Student: How does a binder grip a site where exposed leucines and methionines lie between lysine-rich loops and an acidic patch? The target is the tRNA-binding domain of methionine–tRNA ligase from Clostridium acetobutylicum, and the binder is an 84-residue minibinder.

Target: DVDKLDLRVVKVLECEPVKKSKKLLKLKVELGGEERQVLSGISQFYKPEDLIGKKVVLVANLKPAKLMGQLSQGMILAVATDDDSKLYTLDIPEDIPTGSIVR

Starting binder: GPLSSPARAAKALELIAEGVLSKEELFKILKEVDDDEEFRELFKDLLENDGDNPITRSIKRQLLRTSKAGRKFAEKVLKRAAQQ

This is the structural model for those sequences.
């Protein structure tokens, strides 16, 4: 259903800067038993070590995109202040399984 | 200027999506942002990719709002569009 966002809990398994980038992160996330690669532009606010192990919210039903030769299979949701001085992922408690539906 | 930095980024992204400036014009503006090679490489790749994809749109927005080069690029897009 392309008219409805599919929001799922994922766990960040790996995170690293895209090569030569101070702006773009490459994440490997677990989604209920499968893995996805996701790119995100939140490196100004998060170092890789701050993200690894976190459970966050992924928009899981988007058409994949390629950027800098890397595939992204979703979008990590975040909230930010209007002046971009603060940004946070939507953090999920550890006892919620990956793949769980956000409703 | 009369617009805040987030508002300039939002308007610039809207103008880019609407095709008010050609890709050739956008690449010309991008070359004028000469103090951040990484921004130029990322944004060139984003502009060259076809399609109105939420993943890349989100990354464009983030780059235009949060980087010095992105804010400079957004300002130049607005200025060039106003001269049309």

Tutor: It has to cover greasy surface without stranding nearby charges or backbone groups that give up their water. Nothing here has been assayed: structures and effects on binding are all model predictions. Each step makes replacements in the binder and is compared with the parent sequence, the best design so far.

Student: Take L42A/D45N/I59M first. In helix 3, L42 touches target K23 and M68, while D45 lies against target L67 and M68 and hydrogen-bonds to the latter's backbone. In helix 4, I59 meets target L24 and L67.

Tutor: The calculation strongly disfavors this and finds no reliable pose. All three positions border the same hydrophobic patch, so its fit may be spoiled, but no single replacement can be blamed.

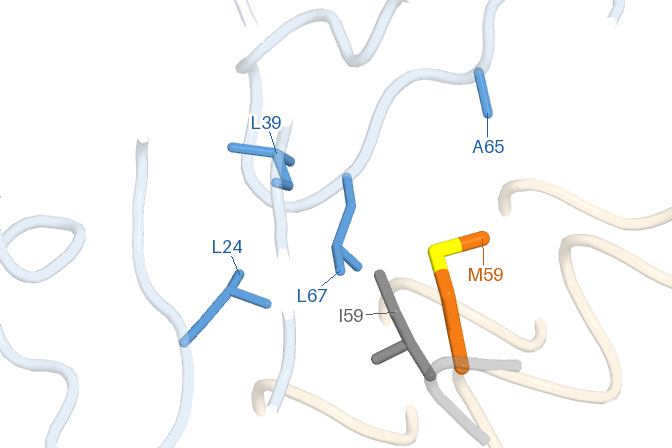
I59M near target L24, L39, A65 and L67, with the variant laid onto the earlier pose; the old side chain is gray, the new one orange and the target's residues blue. Throughout, dashed lines are the polar contacts of just the one model drawn; some don't hold up in repeat predictions, and the text doesn't count them.

Student: What about E38Q/S58G/R65K? E38 hydrogen-bonds to target S21 and the backbone of K22 and K23. S58 touches target M75, and R65 bonds to the target's D82 backbone and salt-bridges D84.

Tutor: That is disfavored. Q38 merely rests on target S21, G58 has no steady contact, and K65 touches target D84 without either polar link. Binder L42 also leaves target K23. The lost bonds could explain it, as could glycine loosening helix 4.

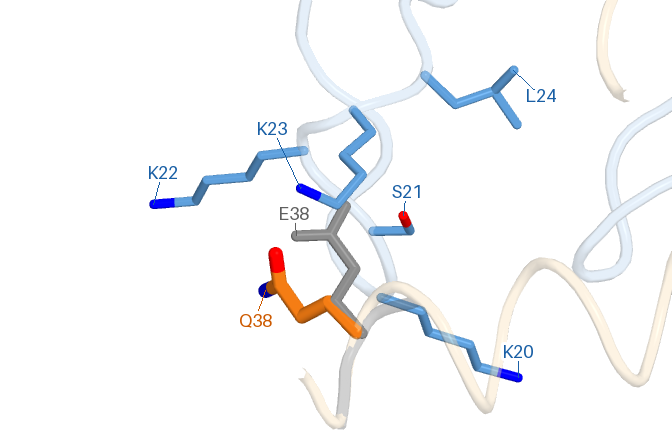
E38Q beside the target loop from K20 to L24.

Student: And K31D/Q62L/V77F? Q62 sits against target G41 and hydrogen-bonds to its backbone; K31 and V77 have no steady target contact.

Tutor: It is heavily disfavored, with no dependable pose. Leucine cannot make that hydrogen bond, but the other replacements might equally disturb the binder's own fold.

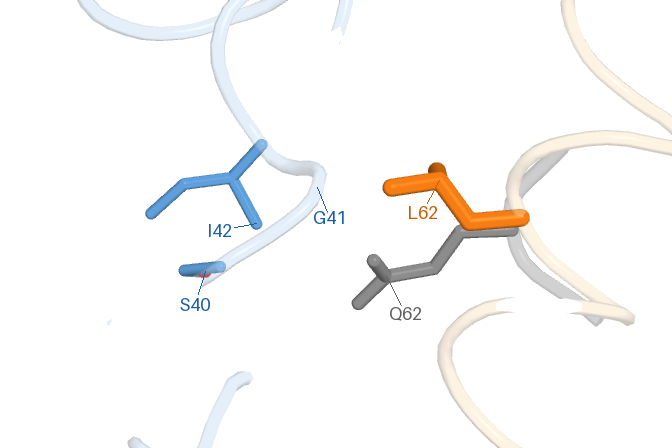
Q62L near target S40, G41 and I42, with the variant overlaid on the earlier pose.

Student: Next is D45P/I55T/R65K. D45 holds the target's M68 backbone, R65 pairs with target D84, and I55 nestles among target L62, A65, S72 and G74.

Tutor: The calculation goes strongly against it and cannot place the binder with confidence. Proline may distort helix 3, and threonine offers less hydrophobic surface than isoleucine, though the effects cannot be separated.

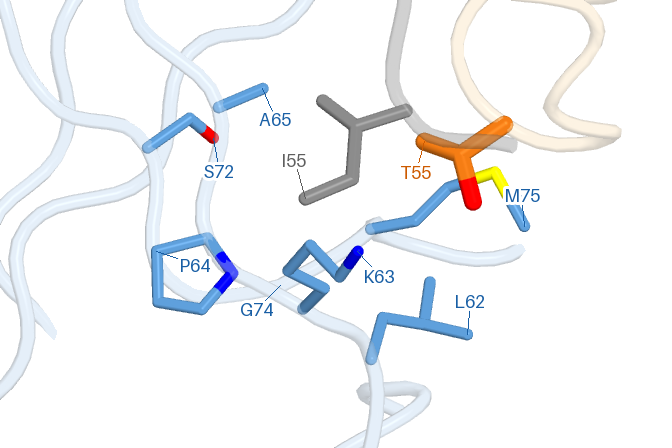
I55T among target L62, A65, S72 and G74, superimposed on the earlier pose.

Student: How does E38Q/L42K/Q62N fare? The old residues contact the target's S21–K23 loop, its K23 and M68, and its G41, respectively.

Tutor: It is strongly disfavored, and the pose is uncertain. Removing an acid and adding a lysine beside a lysine-rich loop could create repulsion, while asparagine may fall short of target G41.

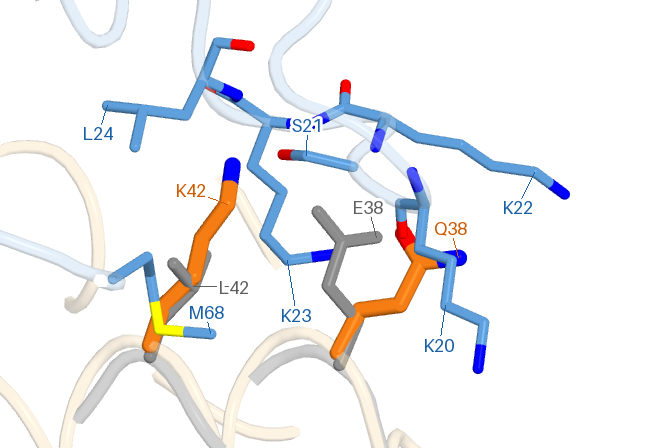
E38Q and L42K near target S21, K22, K23 and M68, laid onto the earlier pose.

Student: What of E38Q alone, changing the glutamate that bonds to target S21, K22 and K23?

Tutor: The calculation is about indifferent, so the parent stays. Q38 touches target S21 and keeps the K22 backbone bond, while binder L42 shifts from target K23 to S21. The charge seems dispensable here, so the earlier setbacks involving E38Q probably needed the accompanying replacements.

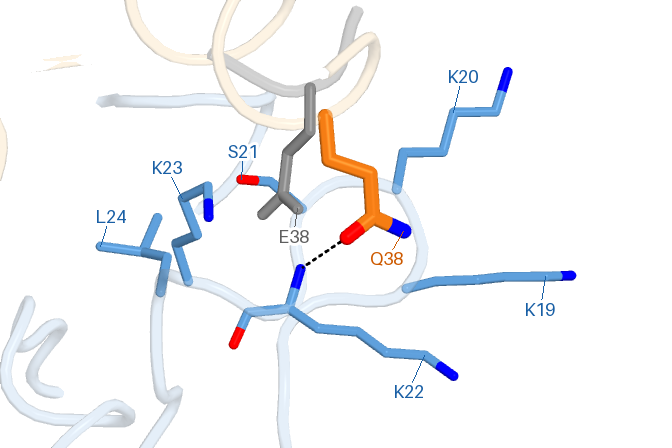
E38Q alongside target residues K19 to L24.

Student: Then S67T, in the loop after helix 4, where serine only grazes target K23?

Tutor: This is favored and becomes the parent sequence. T67 rests against target K23 and Q44. Binder E38 gains a salt bridge to target K23 and binder P6 reaches target D83, although binder T66 loses its hydrogen bond to target Q44. The added methyl probably fills a small gap and may steady the lysine.

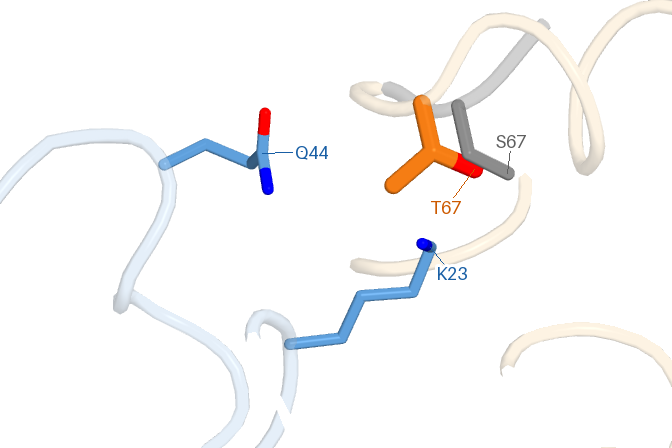
S67T with target K23 and Q44.

Student: Consider E41V/L42Y/L46F in helix 3. In this parent, E41 touches target M68, L42 touches target L67 and M68, and L46 touches target L67.

Tutor: The set is strongly disfavored, leaving no trustworthy pose. The aromatic rings may crowd a patch that leucines already cover, and valine is a poorer helix former than glutamate.

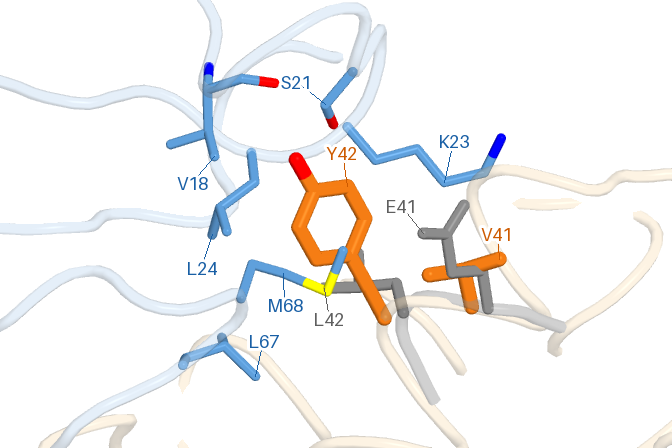
L42Y and E41V near target K23, L67 and M68, overlaid on the earlier pose.

Student: And I55L/T67D? I55 fits between target L62, A65, S72 and G74, and T67 lies on target K23 and Q44.

Tutor: The calculation disfavors the pair by a wide margin, and no convincing complex emerges. Aspartate might seem a natural partner for lysine, but it lacks threonine's methyl. Leucine also branches differently from isoleucine, so either could be responsible.

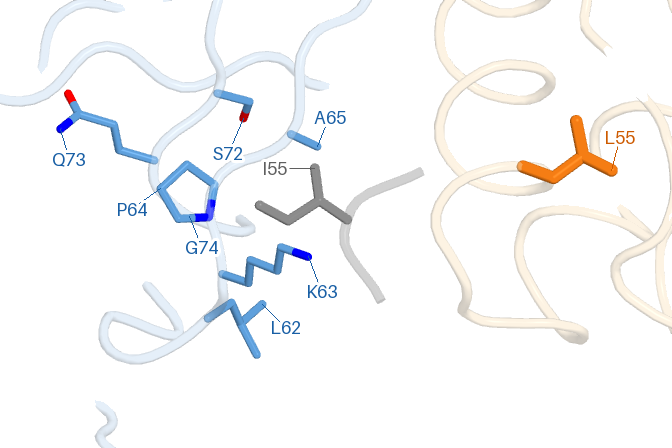
I55L near target L62, A65, S72 and G74, placed on the earlier pose.

Student: What happens with L46Q/I55L, changing the leucine on target L67 and that same isoleucine by target L62 and A65?

Tutor: It is strongly disfavored, again without a reliable pose. Glutamine would put a polar amide against a hydrophobic residue. Suspicion also grows that position 55 needs isoleucine's shape, but I55L has not appeared alone.

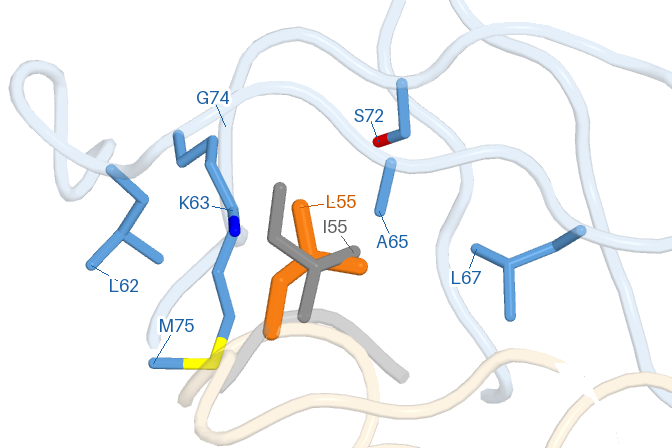
I55L with target L62, A65, L67, S72 and G74.

Student: Now D45M by itself. The aspartate lies against target L67 and M68 and hydrogen-bonds to the M68 backbone.

Tutor: This single replacement is heavily disfavored, and the model cannot settle on a pose. Methionine suits the greasy neighbors but cannot replace the carboxylate as a backbone partner. I infer that this bond helps position helix 3, which also fits the results for the sets containing asparagine or proline here.

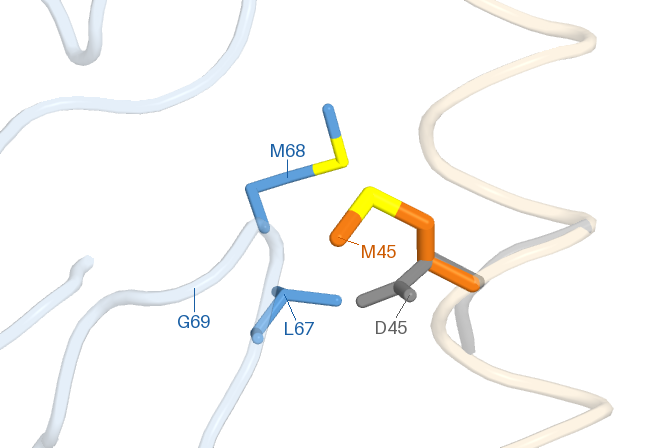
D45M beside target L67, M68 and G69, superimposed on the earlier pose.

Student: How about T67W, where threonine contacts target K23 and Q44?

Tutor: The calculation strongly disfavors it. W67 keeps target K23 but loses Q44. Also gone are binder E38's salt bridge, R65's bond to the target D82 backbone and P6's contact with target D83. A space that suits a methyl is probably too tight for an indole, which may shift the binder.

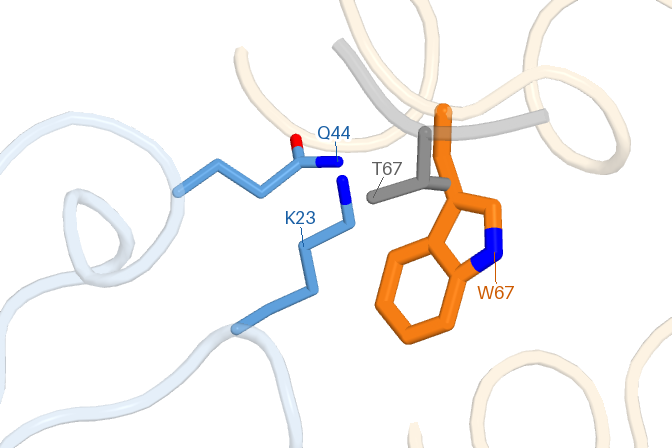
T67W with target K23 and Q44.

Student: Next, F39L/L46T. In helix 3, F39 touches target K23 and L46 touches target L67.

Tutor: That is sharply disfavored. Neither new residue holds a steady target contact. Binder T56 now meets target L67, but D36 and E38 lose their salt bridges to target K23, and P6 leaves target D83. The smaller side chains may let helix 3 slip.

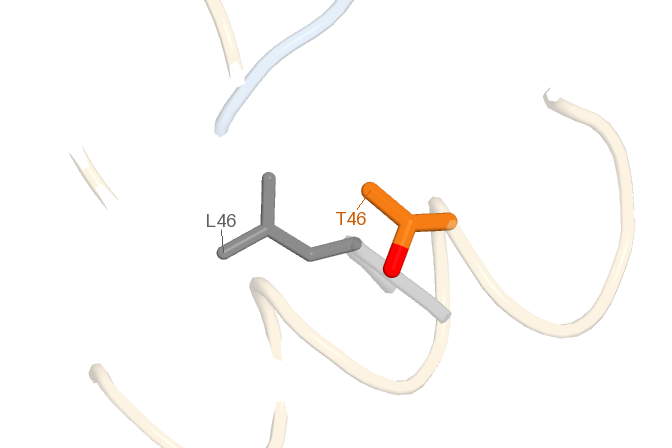
L46T with the old binder laid onto the new pose, and no target residue near enough to draw.

Student: And E38D/E41F/N53R? E38 binds the target's S21–K23 loop, E41 touches target M68, and loop residue N53 hydrogen-bonds to the backbone of target K63 and P64.

Tutor: It is strongly disfavored, with no credible placement. Arginine is unlikely to reproduce asparagine's short backbone links, and the set adds positive charge facing a lysine-rich surface. The individual contributions remain unknown.

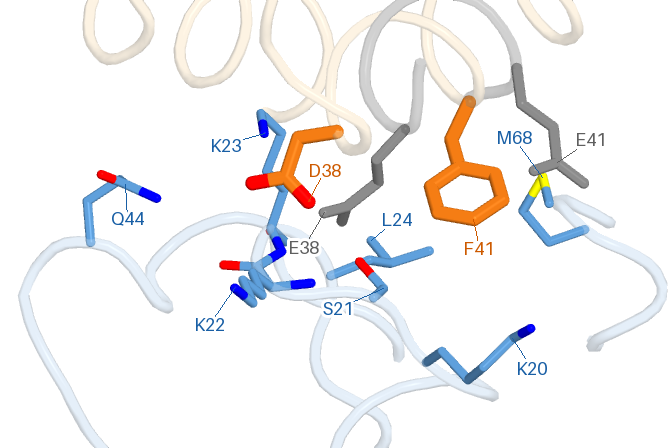
E38D and E41F near target S21, K22, K23 and M68, laid onto the earlier pose.

Student: What about Q62M/R71K? Q62 hydrogen-bonds to the target's G41 backbone, while R71 in helix 5 has no steady target contact.

Tutor: The calculation favors this pair, and both carry forward. M62 gives up the bond but stays against target G41 and reaches L87. K71 remains off the interface, and binder P6 and E41 lose their target contacts. Methionine's flexible chain may reach hydrophobic surface that branched leucine or short asparagine would miss, although it is not tested alone.

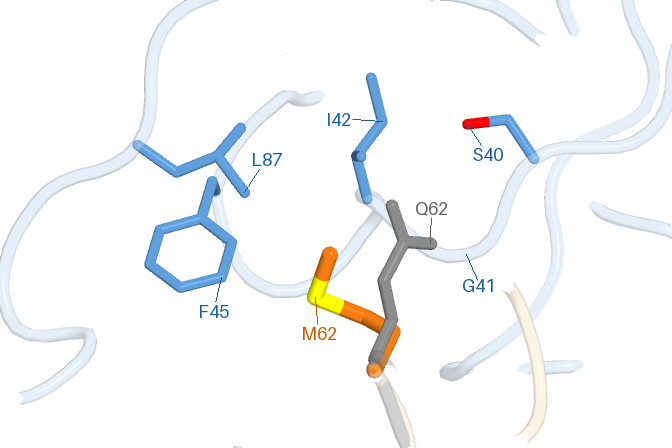
Q62M among target S40, G41, I42, F45 and L87.

Student: Then E38D/N49Q? E38 has hydrogen bonds to the target's S21–K23 loop and a salt bridge to K23, and N49 bonds to the target's K66 backbone.

Tutor: It is neither favored nor disfavored, so the parent stands. Q49 preserves the backbone bond. D38 only brushes the target loop, while binder L42 picks up target S21, perhaps compensating.

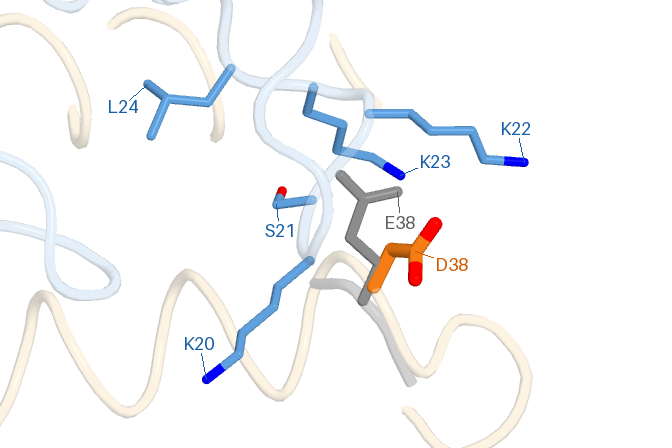
E38D next to target residues K20 to L24.

Student: How does A10E/L30V/S58N do? A10 and L30, in helices 1 and 2, have no steady target contact; S58 rests on target M75.

Tutor: The calculation favors it, making this the new parent. N58 still lies on target M75, and E10 and V30 stay off the interface. Binder M62 adds target I42 and F45, and P6 regains target D83. Helix 4 may be seated more snugly, but the contacts do not reveal which replacement is responsible.

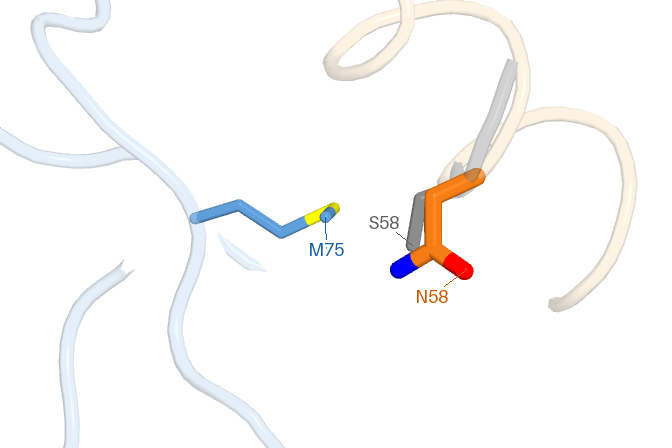
S58N against target M75.

Student: What does E38D do alone, shortening the residue that hydrogen-bonds to the target's S21–K23 loop and salt-bridges K23?

Tutor: The result is essentially unchanged, and E38 stays. D38 bonds to target S21 and the K22 backbone but loses K23, while binder L42 gains target S21. This flexible-looking edge apparently accommodates several polar side chains.

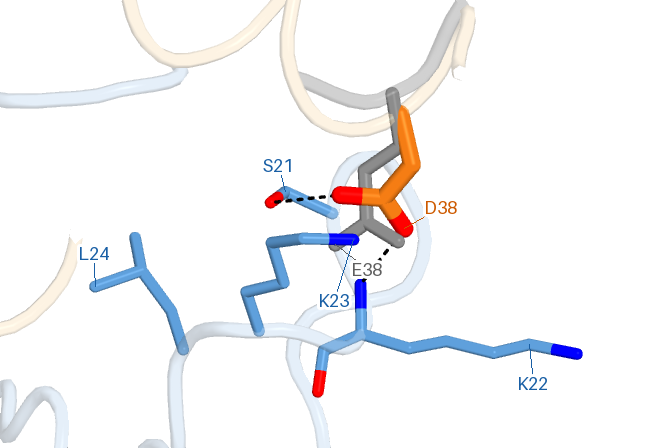
E38D with target S21, K22, K23 and L24.

Student: And E38D/E75K/Q83A? E38 has those same loop contacts, and E75 and Q83 in helix 5 have no steady ones.

Tutor: The calculation shows no clear preference, so these are not kept. D38 only touches target S21, K75 and A83 remain off the interface, and binder M62 loses target I42 and F45. Those particular contacts may therefore contribute little.

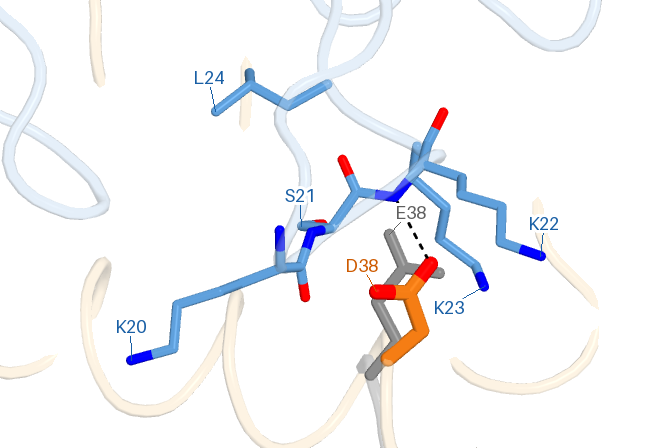
E38D beside the target's K20–L24 loop.

Student: Which design comes out best, and what does this target want?

Tutor: The best carries A10E/L30V/S58N/Q62M/S67T/R71K. It is strongly favored over the start, with a confidently predicted interface.

Final binder: GPLSSPARAEKALELIAEGVLSKEELFKIVKEVDDDEEFRELFKDLLENDGDNPITRNIKRMLLRTTKAGKKFAEKVLKRAAQQ

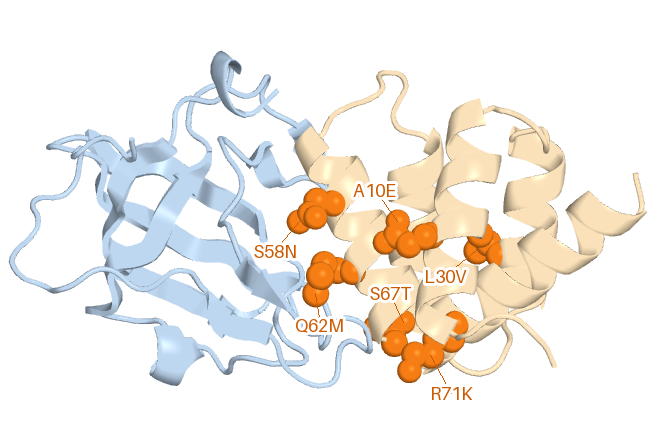
The whole final complex, with the target pale blue, the binder pale orange and side chains that differ from the start as orange spheres.

Tutor: The predictions favor a closely fitted hydrophobic center: binder L42, L46 and I59 around target L24, L67 and M68, and I55 against target L62 and A65. Around it, they favor short polar side chains that bond to target backbone, namely D45 and probably N53. D36 and R65 supply charge partners for target K23 and D84. At position 67, a small threonine fits against target K23 and Q44. The evidence is firmest for positions 45 and 67, where single replacements matter.

Flexible methionine at 62, reaching target L87, and asparagine at 58, on target M75, belong to favored sets. Position 38 tolerates glutamate, aspartate or glutamine. The calculation argues against bulk at 67 and against trading D45's hydrogen bond for hydrophobic surface. More tentatively, it warns against shrinking, enlarging or reshaping the central leucines and isoleucines, and against adding positive charge beside the target's lysines.